# Reading a nanobody interface on a zinc-ribbon protein

The target is a zinc-ribbon domain containing protein from Gammaproteobacteria, possibly a single domain of it. Its binding site is mostly loops, with a few helical residues.

Target sequence: MFSGFVGWRGALIVGVSHQKNMTPIDQDYSGFVTHPRFGQLPRITGLNPETEYGGDTFLHWHSPKECRIPDTAILANLTKQIPATVPVTHYFDVKRQCRDCGKSFIFFAEEQRYWYEDLGFGLDSNCIRCVPCRKKQQGIAQSRKKYEDLFHIPDRTIDQDIEIAECCLDLVEASVFHRQQLERVRMFLKRHLSEIKNNAKEKLHVLWKRLLSLEEKKHG

Starting nanobody, 119 residues: QVQLVESGGGLVQAGGSLRLSCGASGTGFDIIIMGWYRQASGKQRELVASILSVGYANYADSVKGRFTISRDNAKNTVYLQMNSLKPEDTAVYYCKARAAKGDTEYRYWGQGTQVTVSS

The predicted pose of the binder on its target:
Amino acid sequence: MFSGFVGWRGALIVGVSHQKNMTPIDQDYSGFVTHPRFGQLPRITGLNPETEYGGDTFLHWHSPKECRIPDTAILANLTKQIPATVPVTHYFDVKRQCRDCGKSFIFFAEEQRYWYEDLGFGLDSNCIRCVPCRKKQQGIAQSRKKYEDLFHIPDRTIDQDIEIAECCLDLVEASVFHRQQLERVRMFLKRHLSEIKNNAKEKLHVLWKRLLSLEEKKHG
Amino acid sequence: QVQLVESGGGLVQAGGSLRLSCGASGTGFDIIIMGWYRQASGKQRELVASILSVGYANYADSVKGRFTISRDNAKNTVYLQMNSLKPEDTAVYYCKARAAKGDTEYRYWGQGTQVTVSS
């Protein structure tokens, strides 16, 4: 019966407010990699976007229910996302296992918002590494590029030989280069031993000692 | 606060059409999702269609191809064009909005409008 009731005079109000206190932590996080900005623990907001009747929210395709941390949702700003076939309406803190170190970490909802809304990453992108391992991969990539650029220079200067030797040592220590490459480090530095005797370059001396230290170590 | 006012329901013959409207009023909120749900007598309320502020629409399988949801963001109004109506579409239709104020999400429901499809 809808007799002269021209819609209801107001909406039924159901507010979802953030609880200030004790939403229980769902597990022990002491073994998780600490995020330098967001810490080790889930960021509880109290928001649970699941609907009574289903269907009106969309979550990132790599946030299955078993990985989502309860009560951690934040709202997405749809106008800031790169246009996609299916937008994302909410981000959750999600548990991940780092591809490189194997340790568990949290891909925080606020980090997801930063990626997809501020940095302009496509929603098809996903976080596979904890922050320390991301930074390690960036450092390795920088050393490898520098090594390759310097390797192709004919008649490198003493400063360039120092630089390529340092890159090579860094890459051996990271297990990107085989220990055989220490022979190349020796070749880069040996050209300048007379300058070492004259105390001309402290860094050459430091790298020479570093080389000798790595040559003494057994494979382990 | 957000208030939702529905209109456009009524009695229609099978195969006919109706257009529902729902206007949202209120200040200080960003209306992210608007949509229509329906509840037939003795059944649970179910999603019919929803539409995001960026225009992405989603439909229940039972209404795909027959119903079209649209919204006018300037008016905060959502519309449901219902074509090729069947007796199975008979229900009370409810407008729903999800609105943001800061990091807080609020859910609002209209009071419902009756749609009756006679055979």

All structures and effects on binding described here come from computational prediction, not from experiments. Numbering is sequential along each chain, with no antibody scheme. Residues belong to the binder unless identified as the target's.

At the start, Y37, K96 and R98 converge on target D56, while CDR2 covers target F58, L78 and P87. Framework residues Y37, R45 and W109 meet target Y53. Each candidate is made from, and compared with, the template: the best design so far.

## 1. Candidate I33→L, R107→D

With I33→L and R107→D, predicted affinity decreases sharply, and the template stays. I33 in CDR1 rests against target D56 and T89, and R107 in CDR3 hydrogen-bonds to the backbone of target N48. The candidate has no reliable binding pose. Aspartate is short and cannot donate that bond, a plausible cause, although the two changes are not separated.

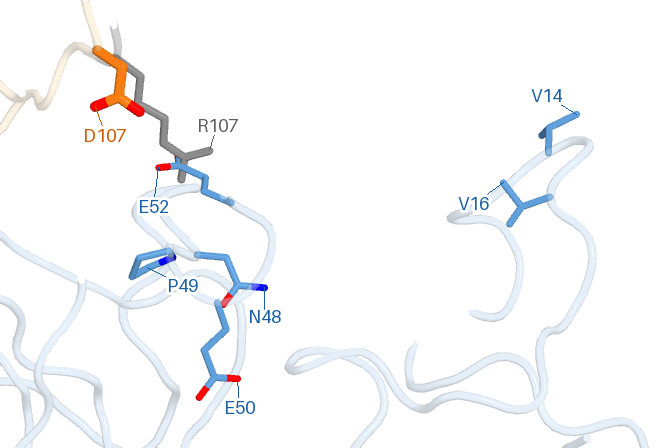
R107→D near target N48, P49 and E50, with the old side chain gray, the new one orange and target residues blue. These views use one predicted model apiece and draw its polar contacts as dashes; some don't hold up in repeat predictions, and the text doesn't count them.

## 2. Candidate E105→I, Y108→I

The CDR3 changes E105→I and Y108→I bring a large decrease in predicted affinity and are dropped. E105 lies against target L47 and L75 and hydrogen-bonds to target H90, which isoleucine's side chain cannot do. Y108 has no lasting target contact but might support the loop. The model cannot place this candidate with confidence.

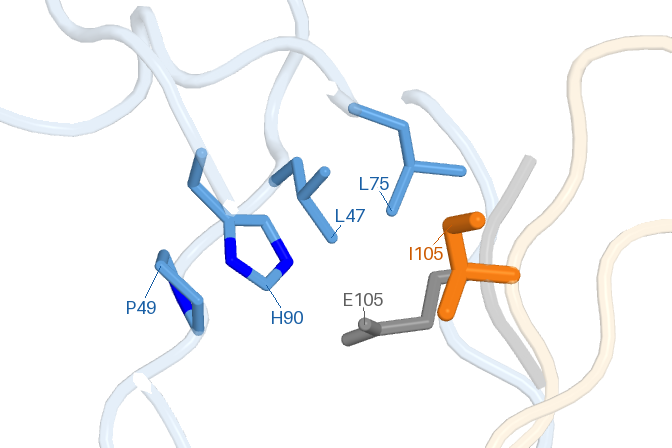
E105→I, overlaid on the template's pose, beside target L47, L75 and H90.

## 3. Candidate Y56→F, D103→E

Predicted affinity increases with Y56→F and D103→E, and this candidate becomes the template. In CDR2, F56 covers target F58, V86 and P87 just as tyrosine does. In CDR3, E103 keeps the salt bridge to target R113. Unchanged partners leave the gain unexplained, though a ring without a hydroxyl may suit the nonpolar patch, and a longer acid may reach the arginine more easily.

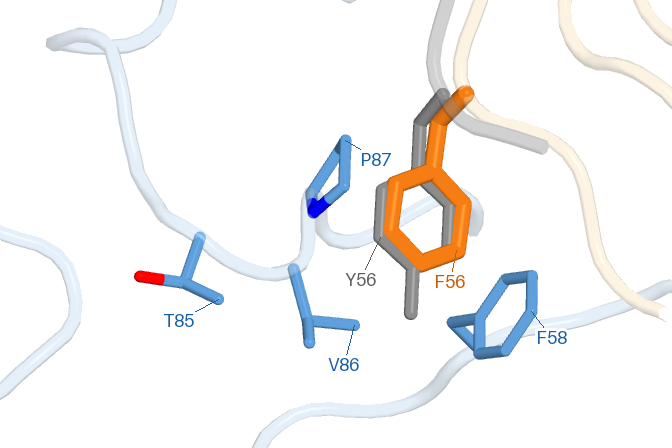
Y56→F beside target F58, V86 and P87.

## 4. Candidate G102→R, R107→Y

Combining G102→R with R107→Y makes predicted affinity decrease steeply, so neither is kept. G102 in CDR3 only grazes target L75, and arginine there may crowd or stiffen the loop. Tyrosine at 107 lacks the charge and flexibility of the arginine that reaches target N48. No dependable pose emerges to distinguish these explanations.

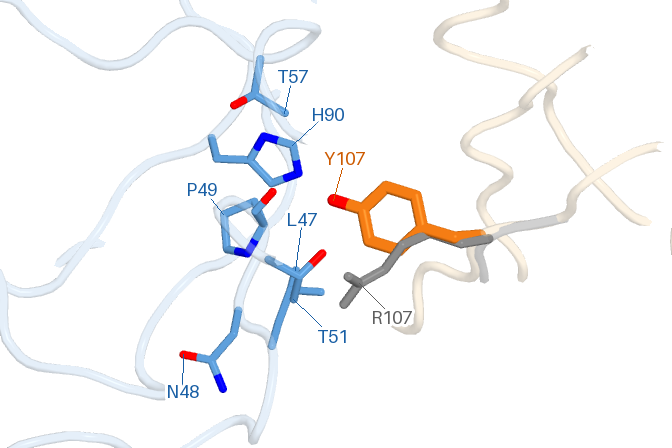
R107→Y, overlaid on the template's pose, near target N48, P49 and T51.

## 5. Candidate I33→L, V54→I

After I33→L and V54→I, predicted affinity holds about steady, and the template stands. L33 retains target D56 but loses target T89. In CDR2, the larger I54 adds target P87 to valine's contact with target L78.

S50 and R98 gain backbone hydrogen bonds to target G55 and D56, respectively. Meanwhile, Y37's bond and S50's contact with target D56 disappear, as does R98's contact with target T57. These exchanges may cancel. Leucine appears tolerable at 33, which points toward R107→D in candidate 1.

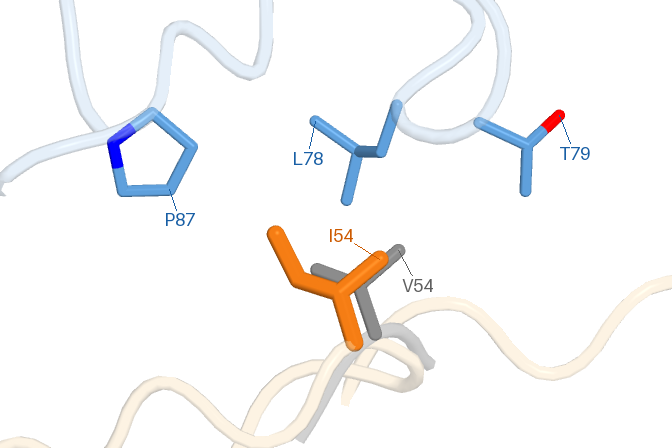
V54→I beside target L78, T79 and P87.

## 6. Candidate I32→Y, R107→H

For I32→Y with R107→H, predicted affinity decreases greatly, and both are set aside. I32 in CDR1 touches target L78, and tyrosine brings more bulk to that spot. Histidine, shorter than arginine and mostly neutral, may fall short of target N48. The pose is uncertain, so these remain inferences.

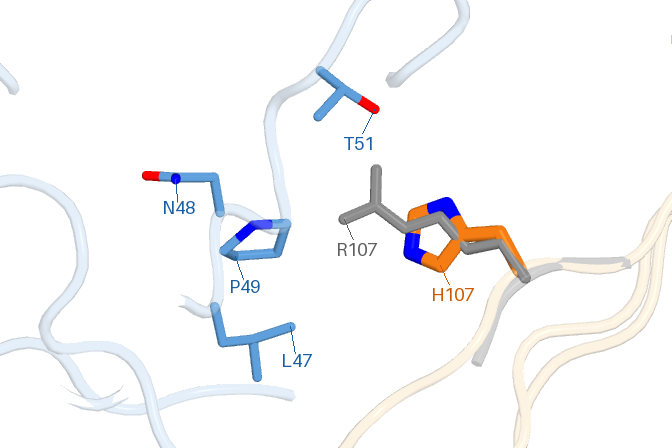
R107→H, overlaid on the template's pose, near target N48, P49 and T51.

## 7. Candidate L52→R, R98→N

L52→R and R98→N produce a steep decrease in predicted affinity, leaving the template in place. L52 in CDR2 nestles among target F58, L78, P87 and T89, a largely nonpolar setting for a charge. R98 in CDR3 forms a salt bridge with target D56, bonds to the backbone of target P49 and touches target T57. Asparagine has neither its charge nor its reach. Either change could explain why no credible pose is found.

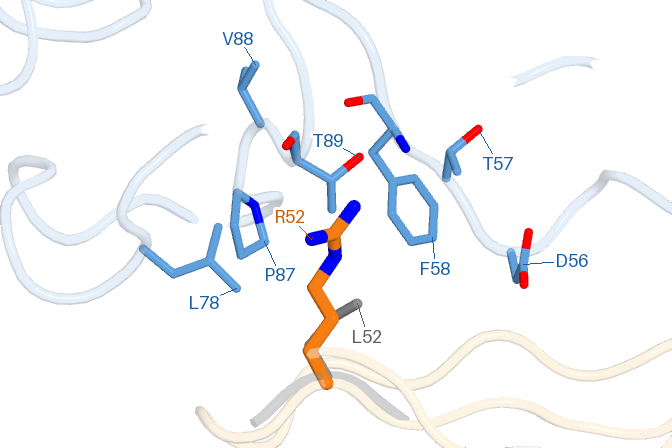
L52→R, overlaid on the template's pose, among target F58, L78, P87 and T89.

## 8. Candidate F56→G, N58→D

When CDR2 takes F56→G and N58→D, predicted affinity decreases heavily, and the candidate is discarded. Glycine removes the ring covering target F58, V86 and P87. N58 leans on target F58 and bonds to the backbone of target G55, whereas aspartate cannot donate a hydrogen bond and adds negative charge near target D56. The resulting complex is too uncertain to interpret.

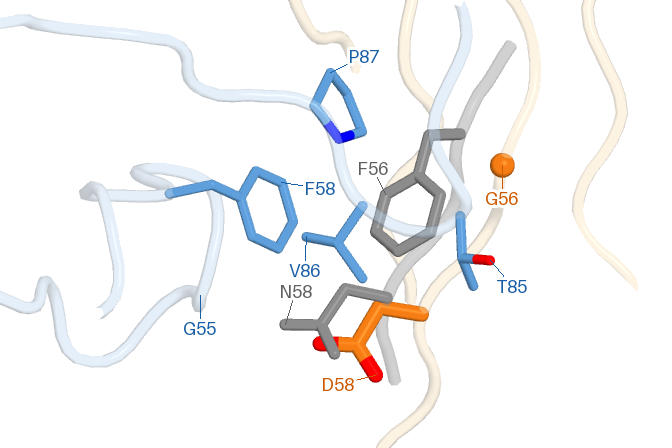
F56→G and N58→D near target G55, F58, V86 and P87.

## 9. Candidate I32→Y, I33→L

With I32→Y and I33→L in CDR1, predicted affinity increases, and both enter the template. Y32 keeps target L78 and extends to target L75 and T89, while L33 keeps target D56 and gives up T89. F56 gains target T85, and R98 gains hydrogen bonds to target T57 and the backbone of target D56. Lost are the nonpolar contacts of S50, R98 and E105 with target D56, T57 and L47, respectively.

The broad ring plausibly drives the gain, since I33→L brings none in candidate 5, but the changes may cooperate. This result also casts suspicion on R107→H in candidate 6.

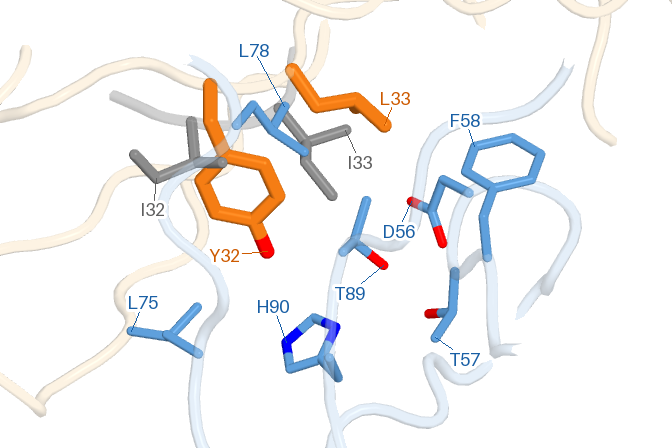
I32→Y and I33→L beside target D56, L75, L78 and T89.

## 10. Candidate F56→N, T104→W

A large decrease in predicted affinity follows F56→N and T104→W, and neither is carried forward. Small, polar asparagine probably cannot replace the ring spanning target F58, T85, V86 and P87. T104 in CDR3 merely brushes target L75, and tryptophan may not fit there. The model settles on no trustworthy pose.

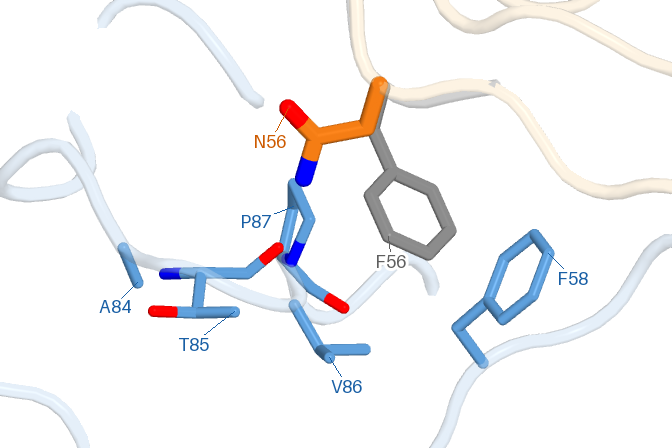
F56→N, overlaid on the template's pose, near target F58, T85, V86 and P87.

## 11. Candidate L52→V, K96→N

Under L52→V and K96→N, predicted affinity decreases sharply, so the template is retained. Valine is nonpolar but may be too short to fill leucine's place among target F58, L78, P87 and T89. Asparagine removes the charge with which K96 in CDR3 pairs with target D56. Lacking a reliable pose, we cannot apportion the loss.

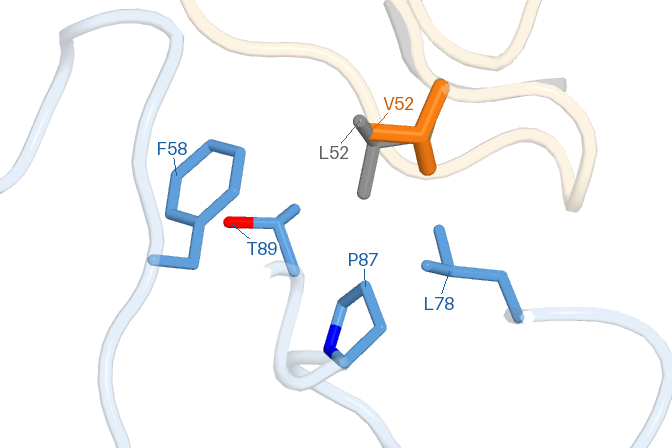
L52→V among target F58, L78, P87 and T89.

## 12. Candidate Y32→V, L52→E

Y32→V together with L52→E makes predicted affinity decrease by a wide margin, and both are dropped. Valine is unlikely to span target L75, L78 and T89 as tyrosine does. Glutamate would put a charge against target F58 and P87, where shedding its water is costly. Again, the binder's placement is unresolved.

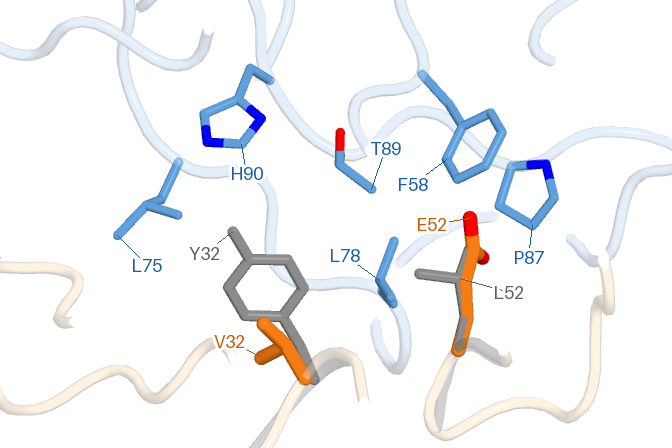
L52→E and Y32→V, overlaid on the template's pose, near target F58, L75, L78 and P87.

## 13. Candidate R98→H, A100→Y

Predicted affinity decreases greatly with the CDR3 changes R98→H and A100→Y, and the template stands. Histidine probably cannot reproduce arginine's salt bridge to target D56 or its hydrogen bonds with target P49, D56 and T57. A100 makes only glancing contact with target L75, so tyrosine might crowd that edge. No convincing pose is available to check either idea.

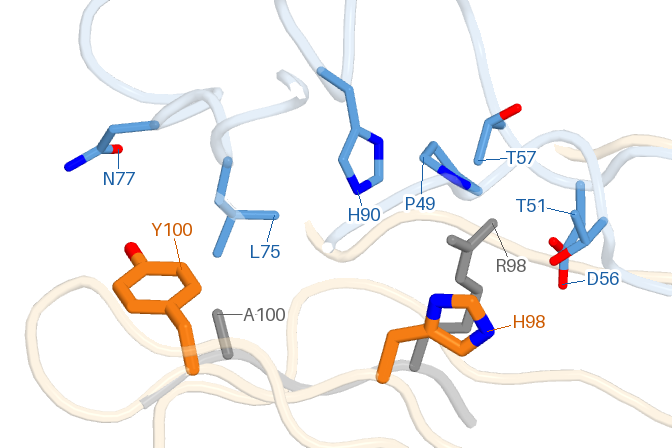
R98→H and A100→Y near target P49, D56, T57 and L75.

## 14. Candidate N58→V, E103→D

The pair N58→V and E103→D brings a large decrease in predicted affinity and is not kept. V58 still touches target F58 but loses the backbone bond to target G55. D103 has no stable target contact, so the salt bridge to target R113 is gone.

Elsewhere, Y32 loses target L78 and T89, and Y37 loses its bond to target D56. S50 now bonds to target G55 and E105 touches target L47, apparently without compensating. Aspartate at 103 does reach target R113 in the starting design, so its shortness alone is an incomplete explanation.

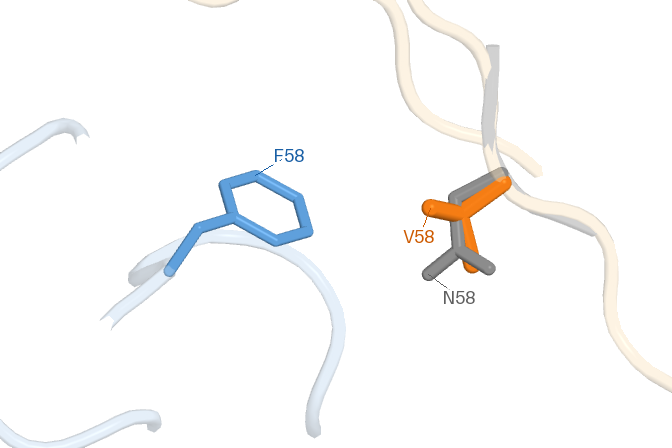
N58→V beside target F58, with the template overlaid on the new pose.

## 15. Candidate V54→T, R107→E

On making V54→T and R107→E, predicted affinity decreases steeply, and the template is unchanged. Threonine introduces a hydroxyl where valine meets target L78. Glutamate reverses the charge of R107, which bonds to the backbone of target N48 and rests on target T51. The pose is unreliable. Every replacement of R107 accompanies a large predicted loss, suggesting arginine matters, although none is tested alone.

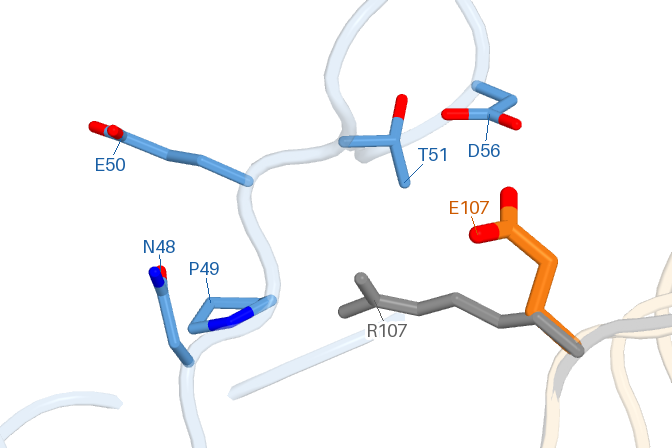
R107→E, overlaid on the template's pose, near target N48, E50 and T51.

## The best design

Candidate 9 is the best overall, carrying I32→Y, I33→L, Y56→F and D103→E. Its predicted affinity is far higher than the starting design's, and its interface is modelled with confidence.

Final sequence: QVQLVESGGGLVQAGGSLRLSCGASGTGFDIYLMGWYRQASGKQRELVASILSVGFANYADSVKGRFTISRDNAKNTVYLQMNSLKPEDTAVYYCKARAAKGETEYRYWGQGTQVTVSS

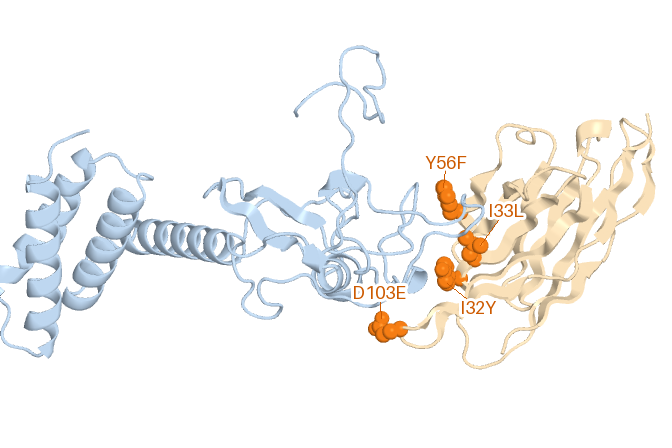
The final complex, with the target pale blue, the binder pale orange and the side chains changed from the start as orange spheres.

## What the target wants

The predictions favor nonpolar cover over target F58, L75, L78 and P87: tyrosine at 32 with leucine at 33, leucine at 52, valine or isoleucine at 54, and phenylalanine at 56. Y37, R45 and W109 cover target Y53, though no candidate varies them.

They also favor complementary charges and hydrogen bonds: K96 and R98 for target D56, R107 and N58 for the backbones of target N48 and G55, E103 for target R113, and E105 for target H90.

Because changes come in pairs, the cautions are inferences. The predictions disfavor charge or a shorter side chain at 52, loss of the ring at 56, and replacement of K96, R98, R107, N58 or E105. Added bulk at 100, 102 or 104 appears only in candidates with much lower predicted affinity, always alongside another suspect change.